# Shaping a nanobody against a HIT domain-containing protein

How can a binder grip a surface where greasy and charged side chains lie side by side? Nonpolar groups favor close burial, while charges need water or a complementary partner. The site studied here, on a HIT domain-containing protein from Nautiliaceae, posed both demands, with isoleucine and phenylalanine set among lysines and acidic residues. The binder was a 122-residue nanobody.

Target sequence: MTCPLCISRNENIIYKDSFLRVILVDEIPGYIRIITQRHIKELSDLNDEEAIKITLIIKKIEKVMIEVLNPDKINIASLGNIVPHLHFHLIPRYKNDPWWPEATFCEKKREFNYPTSNLEELKQRIKDIF

Starting nanobody: QVQLVESGGGSAQPGGSLRLSCAVSGSLEDITILGWFRQAPGKQRELVARIKAVIEELNYADSVKGRFTISRDNGWNTVYLQSNSLKPEDSAVYYCNVRQLVTGHPGPVDYWGQGTQVTVSS

All structures and binding effects below were computed, and only experiments could confirm them. Numbering runs sequentially along each chain rather than by an antibody scheme.

At the start, the binder's three loops divided the site. Asp30 in CDR1 formed salt bridges with target Lys60 and Lys63, CDR2 lay against target Ile57, Ile129 and Phe130, and CDR3 reached target Lys63, Asp128 and Ile129. Each variant was made from, and compared with, the best design up to that point, called the working design. All replacements were in the binder.

## 1. Thr32 to Ile, Leu101 to Val, Pro108 to Leu

Thr32 in CDR1 rested against target Ile129. In CDR3, Leu101 met target Asp128 and Ile129, and Pro108 met Asp128. The variant ranked far worse and was discarded. No reliable complex emerged, so new contacts could not be read. Shortening the leucine and removing the proline's rigid ring may have loosened the fit, but the three effects could not be separated.

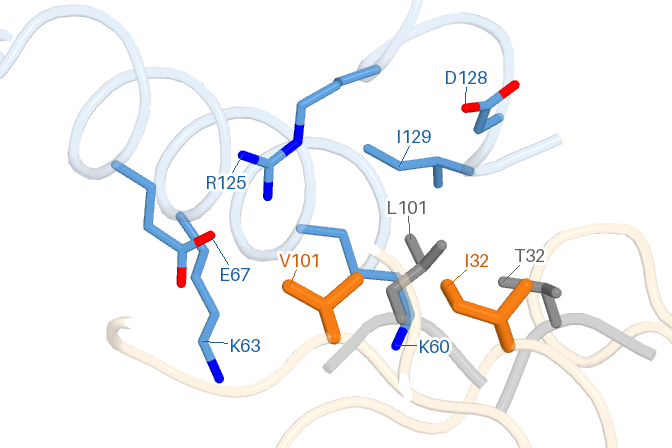
Leu101 to Val and Thr32 to Ile near target Asp128 and Ile129, with old side chains gray, new ones orange and target residues blue. Throughout, dashed lines are the polar contacts of just the one model drawn; the text counts only contacts that most of the models share.

## 2. Glu56 to Gln, Thr103 to Val, Gly104 to Gln

Glu56 in CDR2 sat near a like charge, target Glu49. In CDR3, Thr103 hydrogen-bonded to target Lys63, and Gly104 grazed target Glu67. Computed binding fell sharply, and the placement of the nanobody became uncertain. Any relief from removing the repulsion was perhaps outweighed by losing the threonine hydroxyl or the glycine's flexibility.

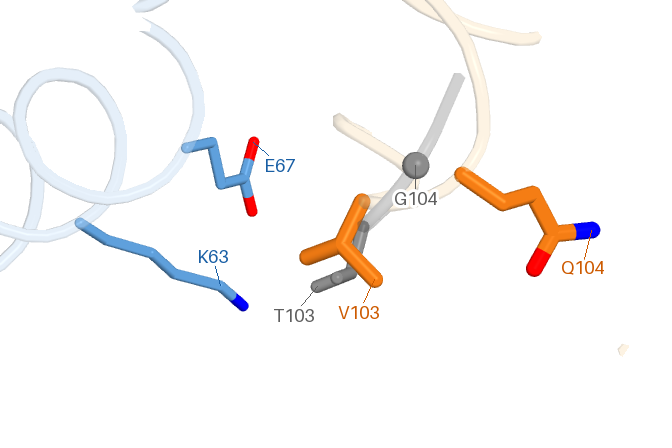
Thr103 to Val and Gly104 to Gln, laid onto the earlier design's pose beside target Lys63 and Glu67.

## 3. Thr103 to Ser, His105 to Arg

Thr103 made its hydrogen bond to target Lys63, while His105, also in CDR3, only brushed target Arg125. The variant ranked about the same and was not adopted. Ser103 bonded to target Glu67 instead, and Arg105 stayed peripheral. A hydroxyl can both donate and accept hydrogen bonds, so this may have been an even exchange of partners.

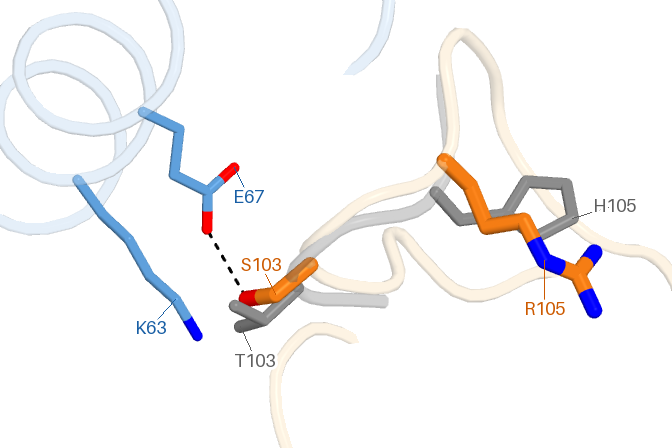
Thr103 to Ser and His105 to Arg, with target Lys63 and Glu67.

## 4. Val54 to Ile, Leu101 to Lys, Pro106 to Ser

Val54 in CDR2 nestled among target Ile57, Lys60, Ile129 and Phe130. Leu101 lay against target Asp128 and Ile129, and Pro106 in CDR3 skimmed target Arg125. This was a much poorer predicted binder, with no dependable docking geometry. Isoleucine may have crowded the valine's niche, and lysine brought charge to a partly nonpolar contact.

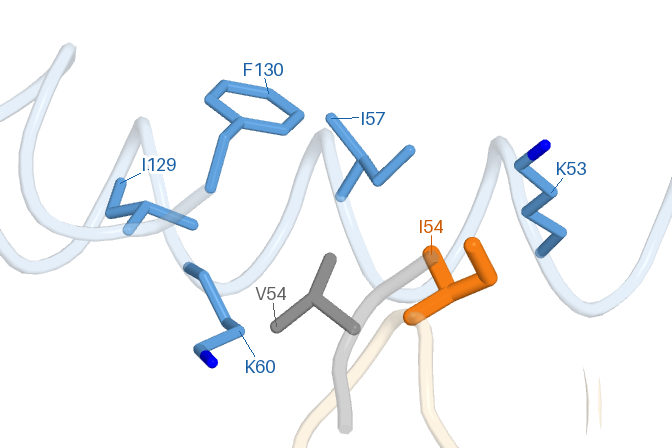
Val54 to Ile among target Ile57, Lys60, Ile129 and Phe130.

## 5. Leu101 to Val, Gly104 to Ile, Pro106 to Ile

These CDR3 replacements altered Leu101, beside target Asp128 and Ile129, and two residues in light contact, Gly104 with target Glu67 and Pro106 with target Arg125. The predicted effect was strongly negative. The complex could not be modelled with confidence. All three new residues branch close to the backbone, which may have disfavored the loop's bound shape.

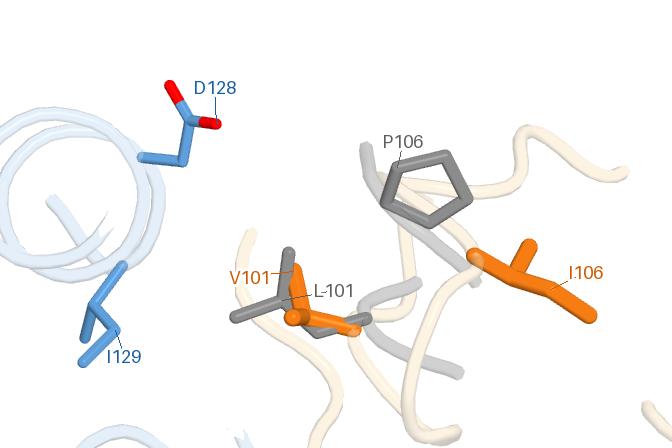
Leu101 to Val and Pro106 to Ile, with target Asp128 and Ile129.

## 6. Val54 to Ile, Ile55 to Tyr

Both CDR2 residues leaned on target Phe130, and Val54 also met target Ile57, Lys60 and Ile129. Enlarging the pair was expected to reduce affinity greatly, and no trustworthy pose remained. Extra nonpolar surface helps only where there is room, and this patch may have had little to spare.

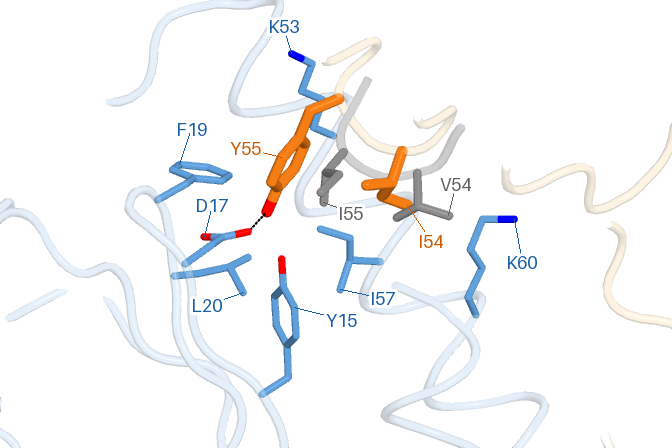
Ile55 to Tyr and Val54 to Ile near target Tyr15, Lys53, Ile57 and Lys60.

## 7. Leu58 to Ile, Gly107 to Arg

Neither Leu58 in CDR2 nor Gly107 in CDR3 had a consistent partner on the target. The variant ranked better and became the working design. Arg107 reached target Gln124 and formed a salt bridge with target Asp128, while Ile58 stayed clear of the interface. The new charge pair was the likelier cause, although neither replacement was tested alone.

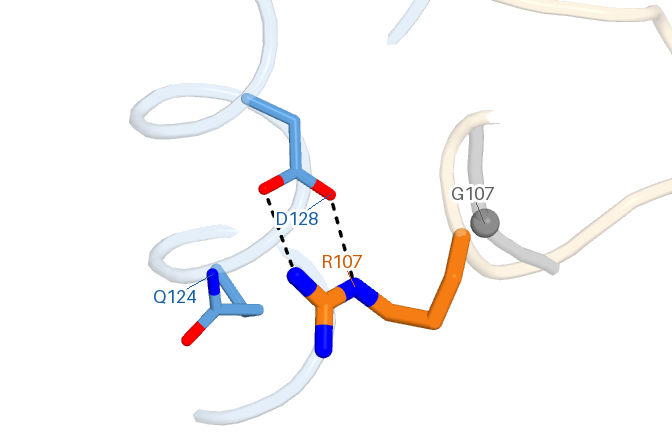
Gly107 to Arg beside target Gln124 and Asp128.

## 8. Lys52 to Arg, Thr103 to Ser

Lys52 in CDR2 just reached target Phe130, and Thr103 now had only faint contact with target Lys63 and Glu67. Computed binding went up, and both replacements were carried forward. Arg52 hydrogen-bonded to the backbone of Phe130, Ser103 bonded to Glu67, and binder Glu29 gained a salt bridge with Lys63. Arginine's longer reach and multiple donors plausibly suited the exposed backbone at the end of the target chain, though the serine may also have contributed.

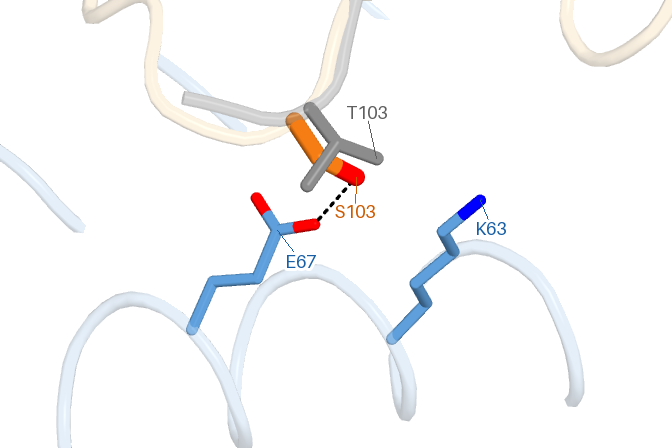
Thr103 to Ser beside target Lys63 and Glu67.

## 9. Val54 to Ile, Leu101 to Arg, Pro106 to Leu

Val54 still occupied its niche by target Ile57, Lys60, Ile129 and Phe130. Leu101 met target Asp128 and Ile129, and Pro106 grazed target Arg125 and Asp128. The result ranked far worse and lacked a well-defined binding mode. Arginine could in principle pair with Asp128, but binder Arg107 had already been placed there, and two nonpolar contacts were being disturbed at once.

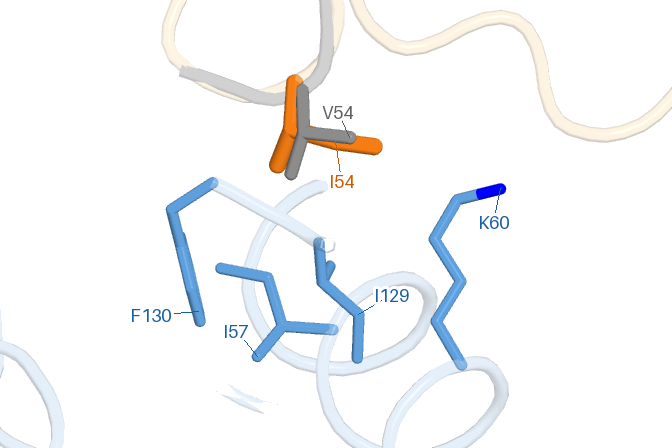
Val54 to Ile, surrounded by target Ile57, Lys60, Ile129 and Phe130.

## 10. Arg52 to Phe, Val54 to Met, Leu101 to Ile

Arg52 held the backbone of target Phe130, while Val54 and Leu101 both bore on target Ile129 and its surroundings. A far poorer predicted binder resulted, with no credible pose. Phenylalanine's side chain could not supply the hydrogen bond. The other replacements preserved nonpolar character but changed shape, which may have mattered as much.

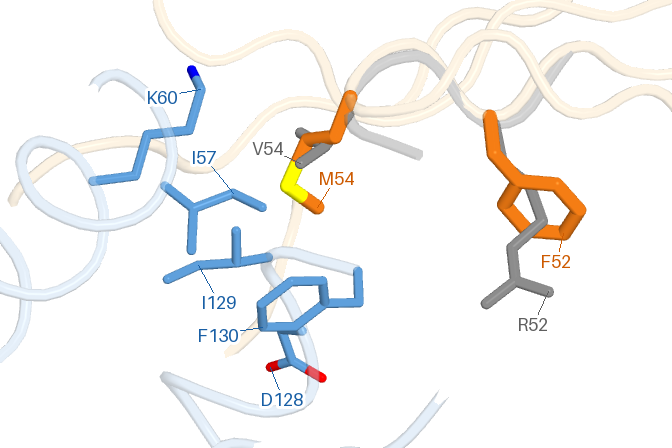
Val54 to Met and Arg52 to Phe, laid onto the earlier design's pose near target Ile57, Lys60, Ile129 and Phe130.

## 11. Glu29 to Ile, Pro106 to Thr

Glu29 in CDR1 formed a salt bridge with target Lys63, and Pro106 lightly touched target Arg125 and Asp128. Computed binding went down, so the working design stood. Ile29 found no lasting partner, and Thr106 added only a glancing contact with target Glu121. The lost charge pair offered a simple explanation, although a less rigid CDR3 could also have been costly.

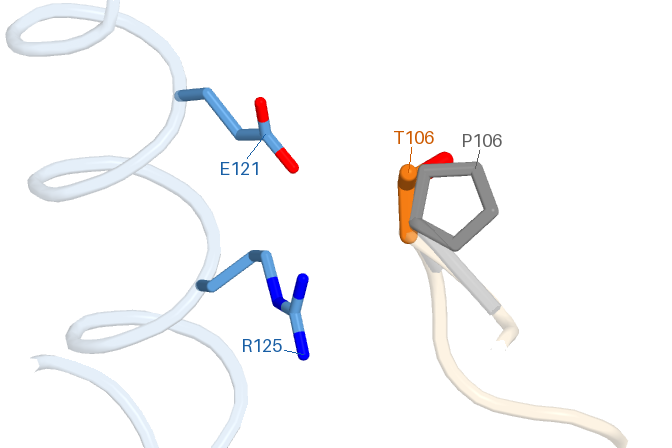
Pro106 to Thr near target Glu121 and Arg125.

## 12. Thr32 to Ile, Ala53 to Val, His105 to Arg

Thr32 lay against target Ile129, binder Ala53 in CDR2 had no regular target contact, and His105 brushed target Arg125. The predicted effect was positive, and all three replacements entered the working design. The contacts did not explain the gain. Ile32 only skimmed target Asp128 and Ile129, Val53 stayed off the target, Arg105 remained marginal, and binder Glu29 lost its bridge to target Lys63. Since Ile32 was tolerated here, it was probably not the sole trouble in variant 1.

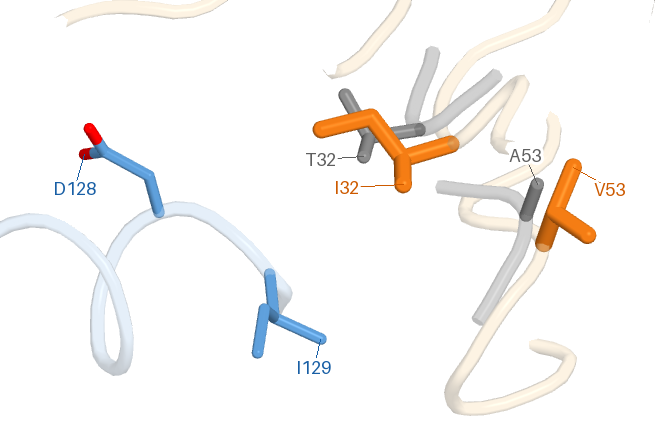
Thr32 to Ile and Ala53 to Val, with target Asp128 and Ile129.

## 13. Ile55 to Val, Gly104 to Pro, Arg105 to Tyr

Ile55 now lay against target Tyr15 and Phe130, and its backbone hydrogen-bonded to target Lys53. Gly104 and Arg105 grazed target Glu67 and Arg125, respectively. The variant ranked worse and was set aside. Val55 kept the same partners and bond, while Pro104 and Tyr105 touched Arg125 only lightly. With so little changed in the contacts, reduced nonpolar burial or a constrained CDR3 were only tentative explanations.

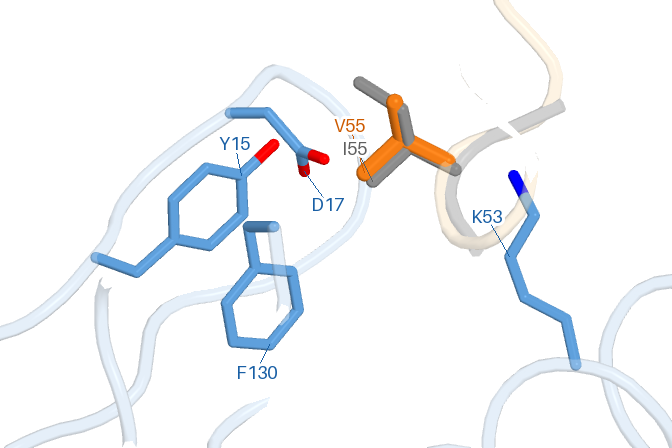
Ile55 to Val among target Tyr15, Asp17, Lys53 and Phe130.

## 14. Arg52 to Ser, Ser103 to Pro, Pro106 to Leu

Arg52 bonded to the backbone of target Phe130. Ser103 was by now in weak contact with target Lys63 and Glu67, as Pro106 was with target Arg125 and Asp128. Predicted affinity dropped steeply, and the docking became unreliable. Serine was probably too short to replace the arginine, and relocating a proline may have reshaped CDR3.

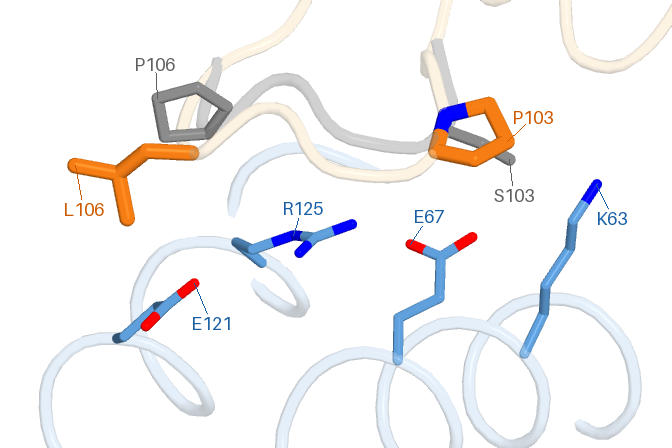
Pro106 to Leu and Ser103 to Pro near target Lys63, Glu67, Glu121 and Arg125.

## 15. Gly104 to Ala, Pro108 to Ser

Gly104 lay at the edge of target Glu67, and Pro108 pressed against target Asp128. Together the replacements were expected to reduce affinity severely. No convincing complex was obtained. Glycine permits unusual backbone angles and proline restricts them, so even these small changes could have disturbed the loop.

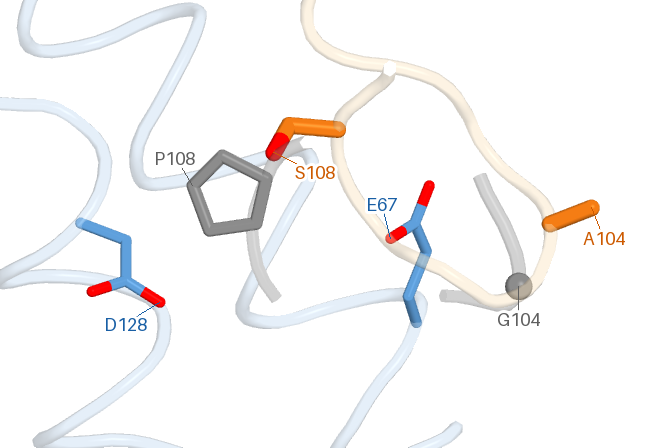
Pro108 to Ser and Gly104 to Ala, with target Glu67 and Asp128.

## 16. Val54 to Arg, Glu56 to Gln

Val54 sat among target Ile57, Lys60, Ile129 and Phe130, while Glu56 now just reached target Lys53. The variant ranked far below the working design and had no secure pose. A long cation probably fitted badly in a snug, largely nonpolar niche bordered by lysine, and neutralizing Glu56 may have added to the loss.

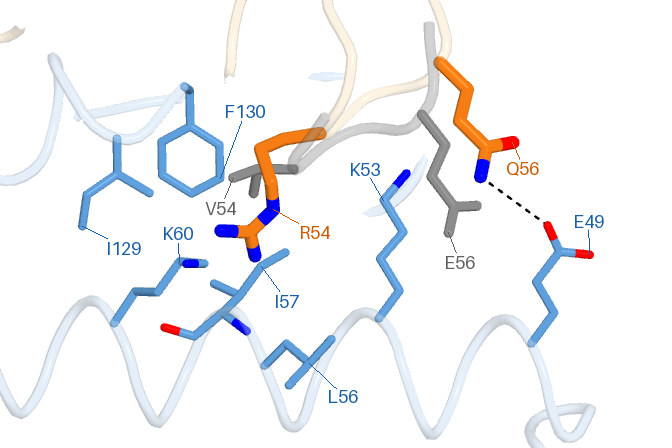
Val54 to Arg and Glu56 to Gln near target Glu49, Lys53, Ile57, Lys60, Ile129 and Phe130.

## 17. Ile32 to Tyr, Gly104 to Ala

Both old residues made only slight contact, Ile32 with target Asp128 and Ile129, and Gly104 with target Glu67. Computed binding went far down, leaving the nanobody's position unresolved. The aromatic ring may have been too bulky, but Ala104, shared with variant 15, was also a suspect.

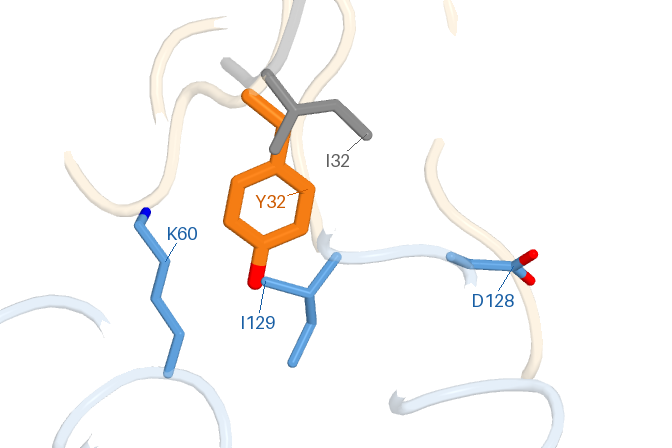
Ile32 to Tyr near target Lys60, Asp128 and Ile129.

## 18. Ile55 to Leu, Ser103 to Glu

Ile55 met target Tyr15 and Phe130 and made its backbone hydrogen bond to target Lys53. Ser103 brushed target Lys63 and Glu67. This was a much poorer predicted binder and was not retained. Leu55 still met both aromatic residues, but the hydrogen bond was gone, perhaps because different branching shifted the backbone. Glu103 formed no salt bridge with Lys63 and may have been repelled by Glu67.

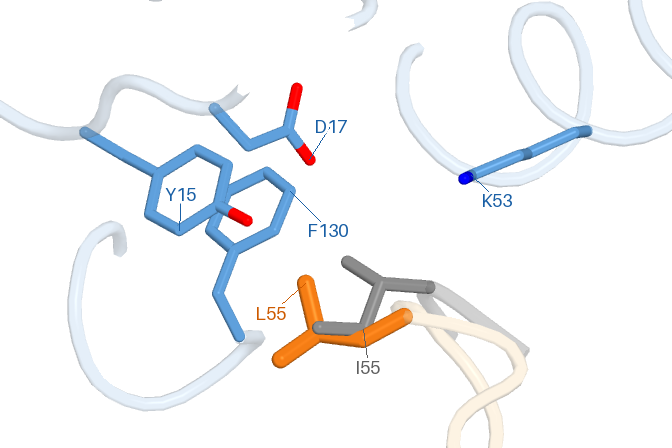
Ile55 to Leu among target Tyr15, Asp17, Lys53 and Phe130.

## What this target wants from a binder

The best design was variant 12, which ranked far better than the start and had a confidently predicted interface. It carried Ile32, Arg52, Val53, Ile58, Ser103, Arg105 and Arg107.

Final nanobody: QVQLVESGGGSAQPGGSLRLSCAVSGSLEDIIILGWFRQAPGKQRELVARIRVVIEEINYADSVKGRFTISRDNGWNTVYLQSNSLKPEDSAVYYCNVRQLVSGRPRPVDYWGQGTQVTVSS

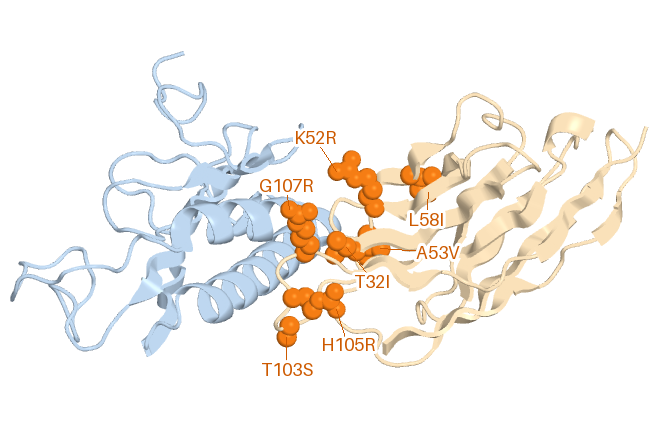
The whole final complex, with the target pale blue, the binder pale orange and side chains that differ from the start as orange spheres.

The predictions favored a closely fitted nonpolar center. Binder Val54 sat among target Ile57, Lys60, Ile129 and Phe130, Ile55 met target Tyr15 and Phe130 and bonded through its backbone to target Lys53, and Leu101 covered target Ile129. Every variant that replaced Val54 or Leu101 lost its reliable pose, although each carried other replacements too.

Around that center, the predictions favored complementary polar groups. In the final model, binder Glu29 and Asp30 answered the target's lysines, the first pairing with Lys59 and the second with Lys60 and Lys63. Binder Arg52 supplied a long hydrogen-bond donor for the backbone of target Phe130. Arg107 arrived with a predicted gain, but its bridge to target Asp128 was not among the final model's main contacts. A small hydroxyl side chain appeared to suit binder position 103.

Finally, the predictions favored keeping Gly104, Pro106 and Pro108 in CDR3, the last resting against target Asp128, probably because they set the loop's shape. With the caution that no replacement was tested alone, they argued against adding bulk or charge to the nonpolar center, exchanging its aliphatic residues for similar ones, removing the polar partners at its rim, and changing those glycine and proline positions.